# Shaping a minibinder against a secoisolariciresinol dehydrogenase-like protein

The target is a secoisolariciresinol dehydrogenase-like protein from Pentapetalae, possibly just one domain of it, and the binder is a 92-residue miniprotein.

Target sequence: MAATAQVLTSITRRLEGKVALITGAASGIEECTAKLFSQNGAKVVIADVQDELGLSVVEAIGPINSTYVHYDVTNEDDVKNAVDKTISI

Starting binder: GPNLPPLPLPAGELRNRLIDDARHAEMILETFEEYGNPEFEKVYEKMVDANADFIEEYRKVPEEERFELFKEFREEMRDIMKEMREVAEAAQ

Here is the predicted structure of the unmutated complex.
Amino acid sequence: MAATAQVLTSITRRLEGKVALITGAASGIEECTAKLFSQNGAKVVIADVQDELGLSVVEAIGPINSTYVHYDVTNEDDVKNAVDKTISI
Amino acid sequence: GPNLPPLPLPAGELRNRLIDDARHAEMILETFEEYGNPEFEKVYEKMVDANADFIEEYRKVPEEERFELFKEFREEMRDIMKEMREVAEAAQ
């Protein structure tokens, strides 16, 4: 029910002031999670190797509440950069 | 769908994966919109807590342990995402 969903989203702005790092968020369930987190008040860091798709997720969420970082899970510098970005927001 | 790998998958196999990904995304959205299904809310809270706990621990552990801590976080998130899929499927 659309009205119920809207009410729950408003009531559950429990992520206001929170920041979440979501890896793999350029696609799939992780993309869906990033959007749900932002709908509940969170800022989200979209971490992926698929730069164009990740930037499109930022465009969909809005640049005030999301940012994209290039992230290869095997690259320790990418991991550090993604986490440092999350902490800095 | 949003989980499409790069080619080369056979065309029929790629089409099936697109349908499966779209179906799962739709099921998750429908479960959330239903009224905040209690099982979905529990999984959602696990994700919030996992993220917060990871950030807190990342700052506390020595730098040489941070990559291993991150790998543990990824495994935890993978398990939580699997649980989310299962809750959404059960709600259908």

The site is largely hydrophobic. One target helix offers Ile29, Cys32, Thr33, Leu36, Phe37 and Asn40, with loop residues Arg14 and Leu15 nearby. Another offers Glu76, Val79, Lys80, Val83, Thr86 and Ile87. A strand containing Ala20 and Leu21, and a loop bearing Tyr71 and Val73, round out the surface, which the binder meets with three helices. Every structure and outcome here is computed, and none has been measured.

## Trial 1

The binder receives lysine in place of Tyr44 and tryptophan in place of Arg59, both on helix 2. Tyr44 lies against the target's Leu15, Leu36 and Phe37 and hydrogen-bonds to Asn40, while Arg59 rests on target Ile87.

Computed binding goes down sharply, and no reliable bound arrangement emerges. A positive charge may suit this oily patch poorly, especially near target Arg14, but the bulky tryptophan could also be responsible.

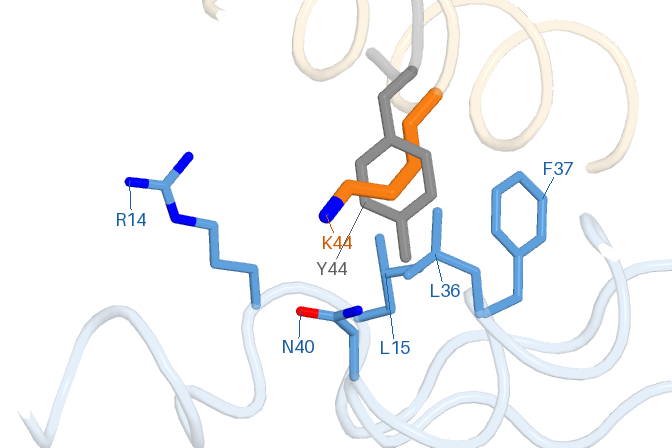
Lysine in place of binder Tyr44 near target Leu15, Leu36 and Phe37, with the old side chain gray, the new one orange and target residues blue. In every panel, a dashed line is a polar contact in that particular model; the text follows the consensus of the predictions, so the two can differ.

## Trial 2

Again from the starting design, the binder takes leucine in place of Tyr44 and isoleucine in place of Asn51. Tyr44 covers the patch around target Phe37. Asn51 touches target Ala20 and hydrogen-bonds to the backbone of Leu21.

The pair scores far below the start, and the binder's position is again uncertain. Isoleucine's side chain cannot hydrogen-bond, so it may leave the target's strand backbone unsatisfied, though this trial cannot separate the two replacements.

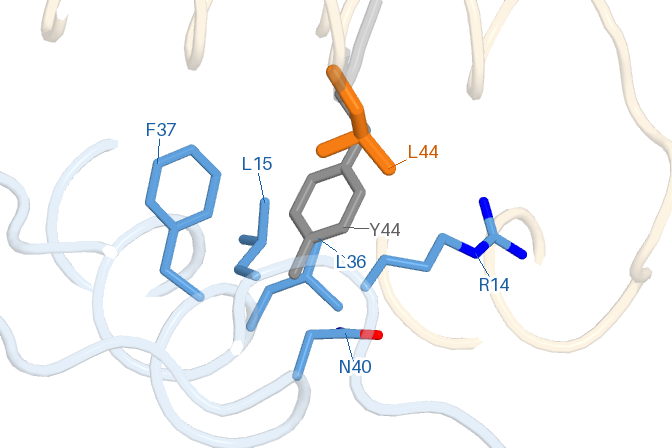
Leucine in place of binder Tyr44, with target Arg14, Leu15, Leu36, Phe37 and Asn40.

## Trial 3

Proline goes in place of binder Leu9, a loop residue with no lasting target contact, and tryptophan in place of Tyr58, which sits on helix 2 against target Val83.

Predicted binding is stronger, making this the best design so far. Trp58 spreads across target Val79, Lys80 and Val83, although binder Tyr44 loses touch with Leu36. The larger ring plausibly buries more of the target helix. Pro9 stays off the target, but an indirect contribution cannot be excluded.

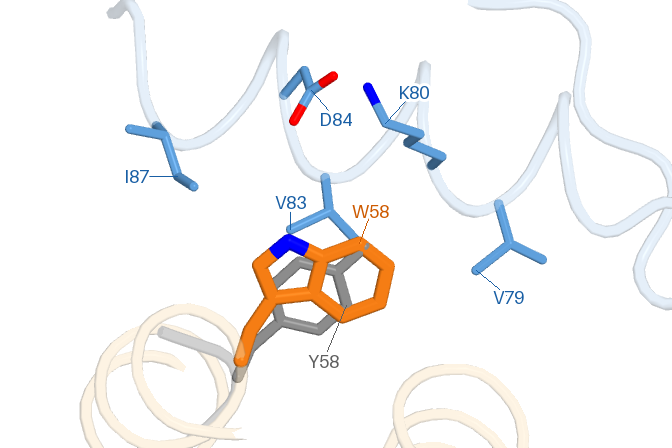
Tryptophan in place of binder Tyr58, with target Val79, Lys80 and Val83.

## Trial 4

The only replacement is methionine in place of binder Tyr44, whose steady contact is now with target Phe37.

Computed binding goes up, and the methionine is carried forward. It touches target Phe37 and Asn40. Elsewhere, binder Glu45 gains a salt bridge to target Arg14, and binder Ile55 slips off Thr86. A slimmer, uncharged side chain may settle into this patch more easily than a rigid ring.

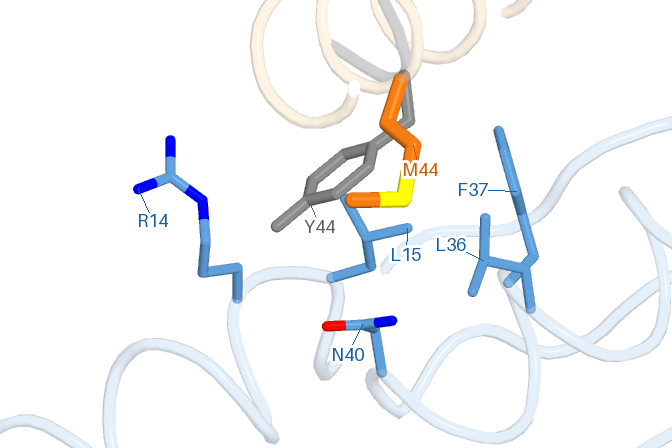
Methionine in place of binder Tyr44, with target Leu15, Leu36, Phe37 and Asn40.

## Trial 5

Glutamine goes in place of binder Arg59, which now only grazes target Ile87.

Predicted binding is essentially unchanged, so arginine stays. Gln59 sits more fully against Ile87 and binder Ile55 regains target Thr86, while binder Met44 loses Asn40. The positive charge at position 59 appears dispensable.

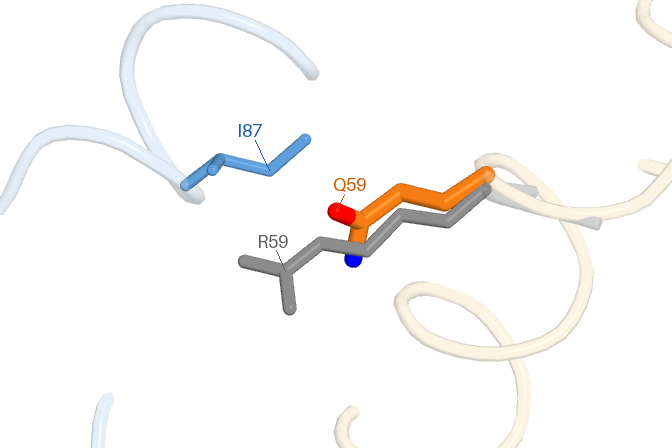
Glutamine in place of binder Arg59, with target Ile87.

## Trial 6

Helix 2 of the binder takes valine in place of Phe40 and leucine in place of Ile55. Phe40 has no consistent target contact at this stage, and Ile55 leans on target Ile87.

The result scores above the best design so far and takes its place. Val40 brushes target Leu36, Leu55 shifts onto Thr86, and binder Met81 picks up Ile29. Trimming an idle ring and adding helix-friendly leucine may help the binder seat itself, but neither can be credited alone.

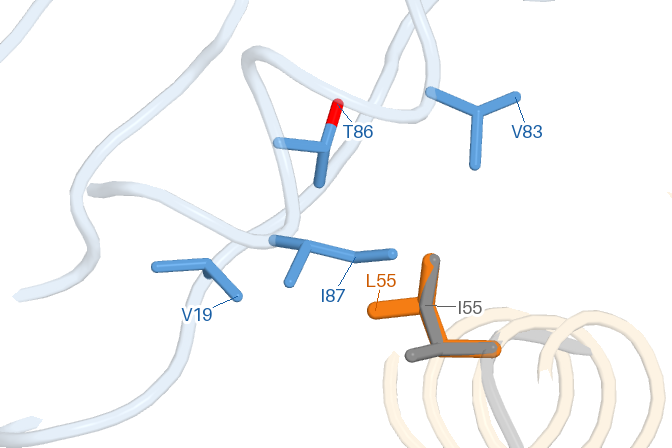
Leucine in place of binder Ile55, with target Val19, Val83, Thr86 and Ile87.

## Trial 7

The replacements are asparagine in place of binder Glu45, by now without a stable target partner, and valine in place of Phe70. That helix 3 ring nestles among the target's Tyr71, Val79 and Val83.

Predicted binding is much weaker, and both are dropped. Val70 reaches only Val79, and Asn45 skims target Leu15. Shrinking the ring probably leaves a hydrophobic gap, though both new residues are also poorer helix formers.

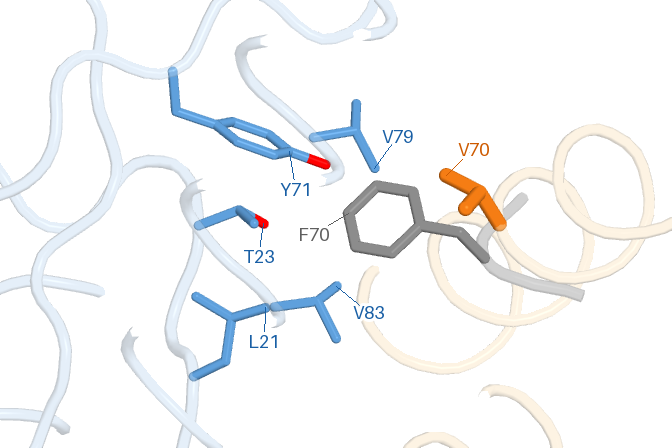
Valine in place of binder Phe70, with target Tyr71, Val79 and Val83.

## Trial 8

Serine goes in place of binder Ala25, which meets target Cys32 from helix 1, and tyrosine in place of Phe70, the ring against target Tyr71, Val79 and Val83.

This combination is expected to hurt and is set aside. Tyr70 keeps those contacts and adds a hydrogen bond to Tyr71, while Ser25 lightly touches target Gly28, Ile29 and Cys32. Either hydroxyl might cost more to strip of water than it repays, so an added hydrogen bond does not guarantee a gain.

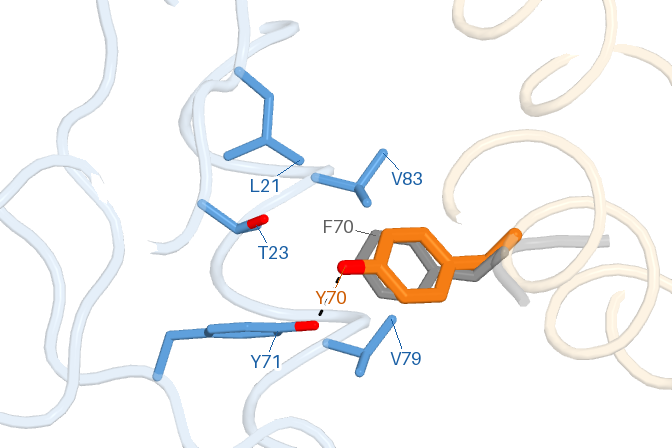
Tyrosine in place of binder Phe70, with target Tyr71, Val79 and Val83.

## Trial 9

The binder takes histidine in place of Leu29, which rests on target Leu36 from helix 1, and tyrosine in place of Glu63, a helix 3 residue just reaching target Lys80.

Computed binding goes down, so neither is kept. His29 leaves Leu36 and only grazes target Cys32. Tyr63 lies against Lys80, and binder Ile28 gains Cys32. Losing the leucine-to-leucine contact is a likely cost, although removing an acid near Lys80 or adding a ring there may contribute.

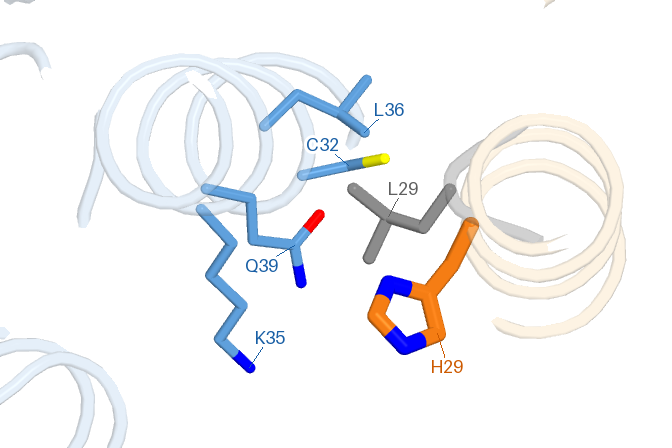
Histidine in place of binder Leu29, with target Cys32, Lys35, Leu36 and Gln39.

## Trial 10

On binder helix 3, methionine goes in place of Phe67 and lysine in place of Arg74. Phe67 covers target Glu76 and Val79, and Arg74 lies along Val73.

The design scores level with the best so far and is not adopted. Met67 keeps the ring's partners, while Lys74 keeps Val73 and hydrogen-bonds to target Tyr71. Position 67 seems to need nonpolar bulk more than aromaticity.

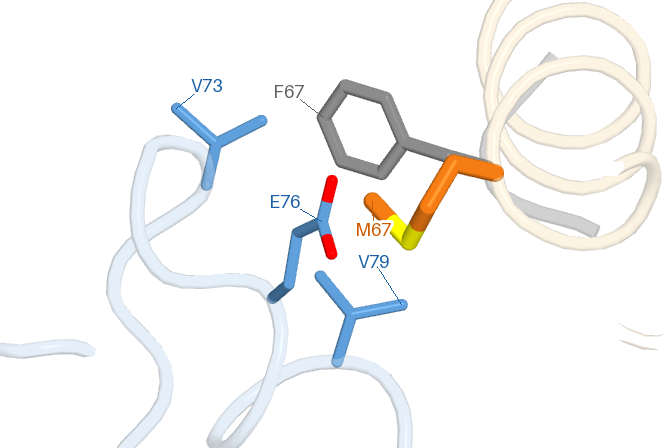
Methionine in place of binder Phe67, with target Val73, Glu76 and Val79.

## Trial 11

Glutamine goes in place of binder Met44, which now spans target Leu15, Leu36, Phe37 and Asn40, and isoleucine in place of binder Val87, which sits off the interface.

Computed binding holds steady, and the existing residues stay. Gln44 retains Phe37 and hydrogen-bonds to target Arg14. Binder Val48 loses Leu15, and the binder's new Ile87 makes no lasting target contact. The polar bond may offset the lost packing.

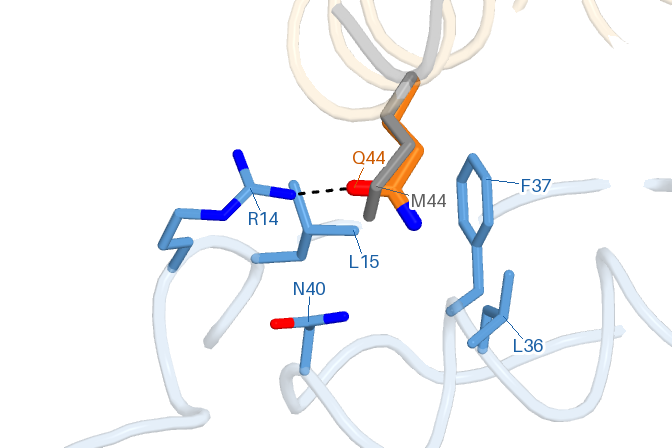
Glutamine in place of binder Met44, with target Arg14, Leu15, Leu36 and Phe37.

## Trial 12

Leucine alone goes in place of binder Met44, in the same patch of target Leu15, Leu36, Phe37 and Asn40.

Predicted binding is about the same, so methionine remains. Leu44 keeps the hydrophobic partners but not Asn40, and binder Glu33 gains a hydrogen bond to target Gln39. Since leucine is tolerated here, the large drop in trial 2 more likely came from losing binder Asn51, although the surrounding design has changed since then.

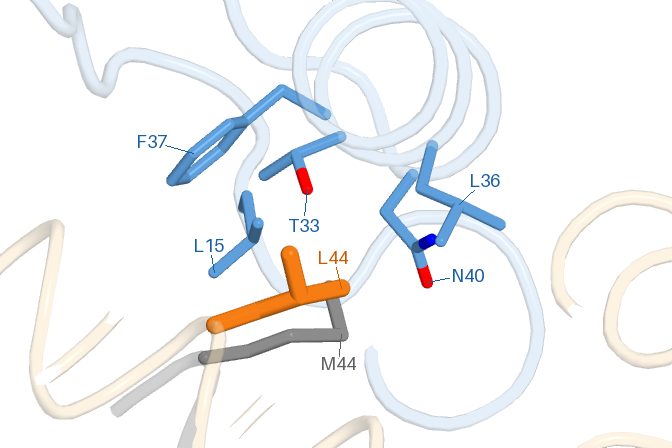
Leucine in place of binder Met44, with target Leu15, Leu36, Phe37 and Asn40.

## Trial 13

Asparagine goes in place of both Phe67 and Met84 on binder helix 3. Phe67 covers target Glu76 and Val79, while Met84 just brushes Ile29 and Thr33.

Computed binding goes down steeply, and the pair is discarded. Asn67 touches and hydrogen-bonds to Glu76 but abandons Val79. Asn84 has no steady target contact, and binder Met81 loses Ile29. Uncovered hydrophobic surface and a less stable helix are both plausible causes.

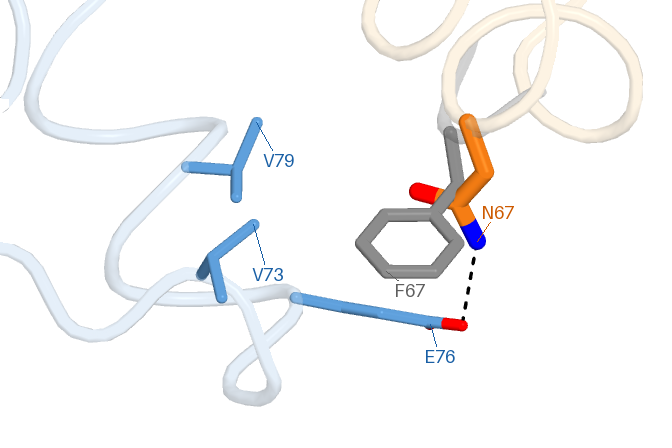
Asparagine in place of binder Phe67, with target Val73, Glu76 and Val79.

## Trial 14

The binder receives glutamine in place of Glu41, the helix 2 residue salt-bridged to target Arg14, and leucine in place of Arg74, which lies along target Val73.

The pair is expected neither to help nor to hurt, and is not kept. Gln41 still touches Arg14 and hydrogen-bonds to target Asn40, while Leu74 contacts Thr23 and Val73. Binder Phe32 loses Leu36, and binder Met44 loses Asn40. Neither original charge looks essential, though gains could be masking losses.

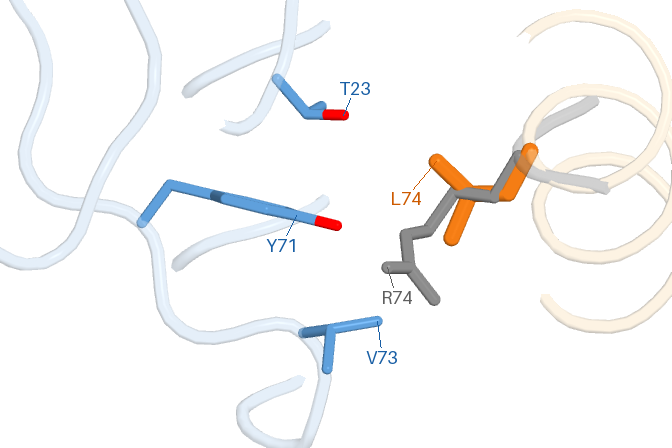
Leucine in place of binder Arg74, with target Thr23, Tyr71 and Val73.

## Trial 15

Leucine goes in place of binder Phe73, a helix 3 residue in only marginal contact with target Leu21.

Predicted binding is weaker, so phenylalanine stays. Leu73 does not hold the target, although binder Phe70 gains Leu21 and binder Glu33 hydrogen-bonds to Gln39. These contacts do not readily explain the decline. The ring may support the binder's own core.

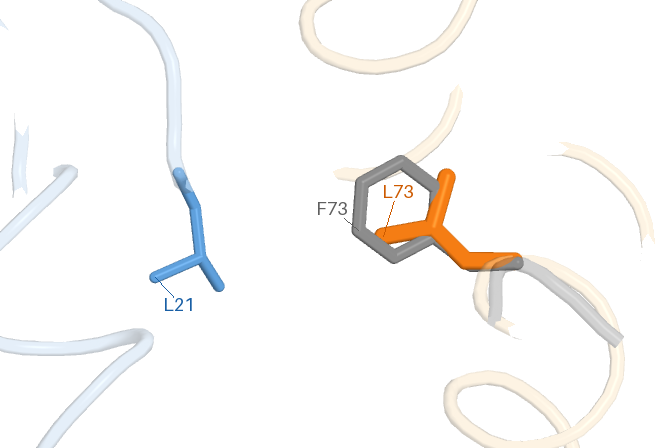
Leucine in place of binder Phe73, with target Leu21.

## Trial 16

The replacements are tyrosine in place of binder Phe32 and glutamine in place of Glu63. From helix 1, Phe32 touches target Arg14, Leu36 and Asn40, while Glu63 skims Lys80.

Computed binding hardly moves, and neither is carried forward. Tyr32 keeps only Leu36, and Gln63 has no regular target partner. The surrendered contacts seem minor, which suggests that the lost acid is not what hurt in trial 9.

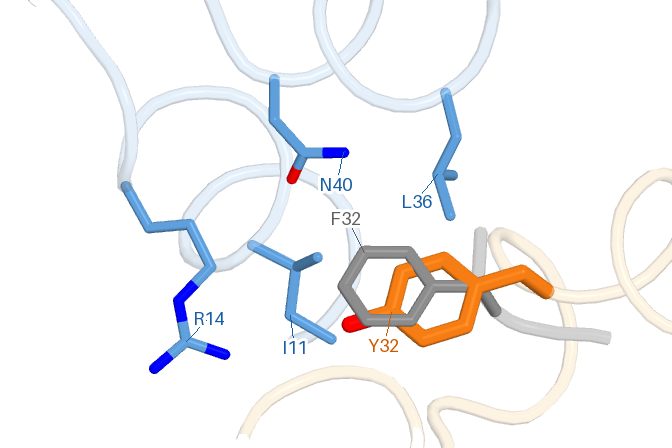
Tyrosine in place of binder Phe32, with target Arg14, Leu36 and Asn40.

## Trial 17

Serine goes in place of binder Glu41, the salt-bridge partner of target Arg14, and asparagine in place of Val48, which meets target Leu15, Lys18 and Phe37 from helix 2.

The design scores on a par with the best so far, which stands. Ser41 only grazes Arg14, Asn48 keeps Leu15 and Lys18 but not Phe37, and binder Met81 loses Ile29. The salt bridge again appears optional, and position 48 may be exposed enough to accept a polar group.

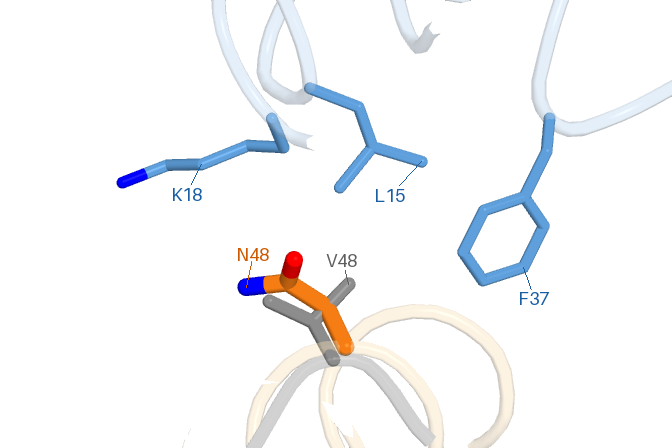
Asparagine in place of binder Val48, with target Leu15, Lys18 and Phe37.

## The final design

The best design overall comes from trial 6 and carries Pro9, Val40, Met44, Leu55 and Trp58. Its predicted binding is far stronger than the start's, and its interface is modelled with confidence.

Final binder: GPNLPPLPPPAGELRNRLIDDARHAEMILETFEEYGNPEVEKVMEKMVDANADFLEEWRKVPEEERFELFKEFREEMRDIMKEMREVAEAAQ

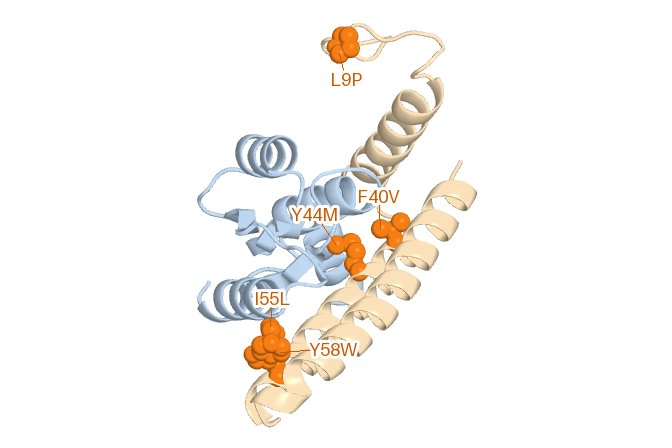
The whole final complex, with the target pale blue, the binder pale orange and side chains that differ from the start as orange spheres.

## What this target wants

The predictions favor broad hydrophobic cover of the target's Val79 and Val83 helix, with binder tryptophan at 58, phenylalanine at 70, phenylalanine or methionine at 67, and leucine at 55 beside Thr86. Against target Leu36 and Phe37, they favor binder leucine at 29 and a slim, uncharged residue at 44, where methionine beats tyrosine and leucine or glutamine performs comparably.

They also favor keeping binder Asn51, with its hydrogen bond to the target's strand, and Phe73, despite its slight contact. Binder Met47, Phe54 and Met81 supply further nonpolar contact but are untested. The charges at binder positions 41, 59, 63 and 74 appear negotiable.

The replacements to avoid are lysine at 44, isoleucine at 51, leucine at 73, and smaller or more polar residues at 29, 67 and 70, such as histidine, asparagine and valine respectively. Except at 73, these warnings rest on paired replacements and remain inferences. Overall, the predictions reward well-fitted hydrophobic surface more consistently than added side-chain hydrogen bonds.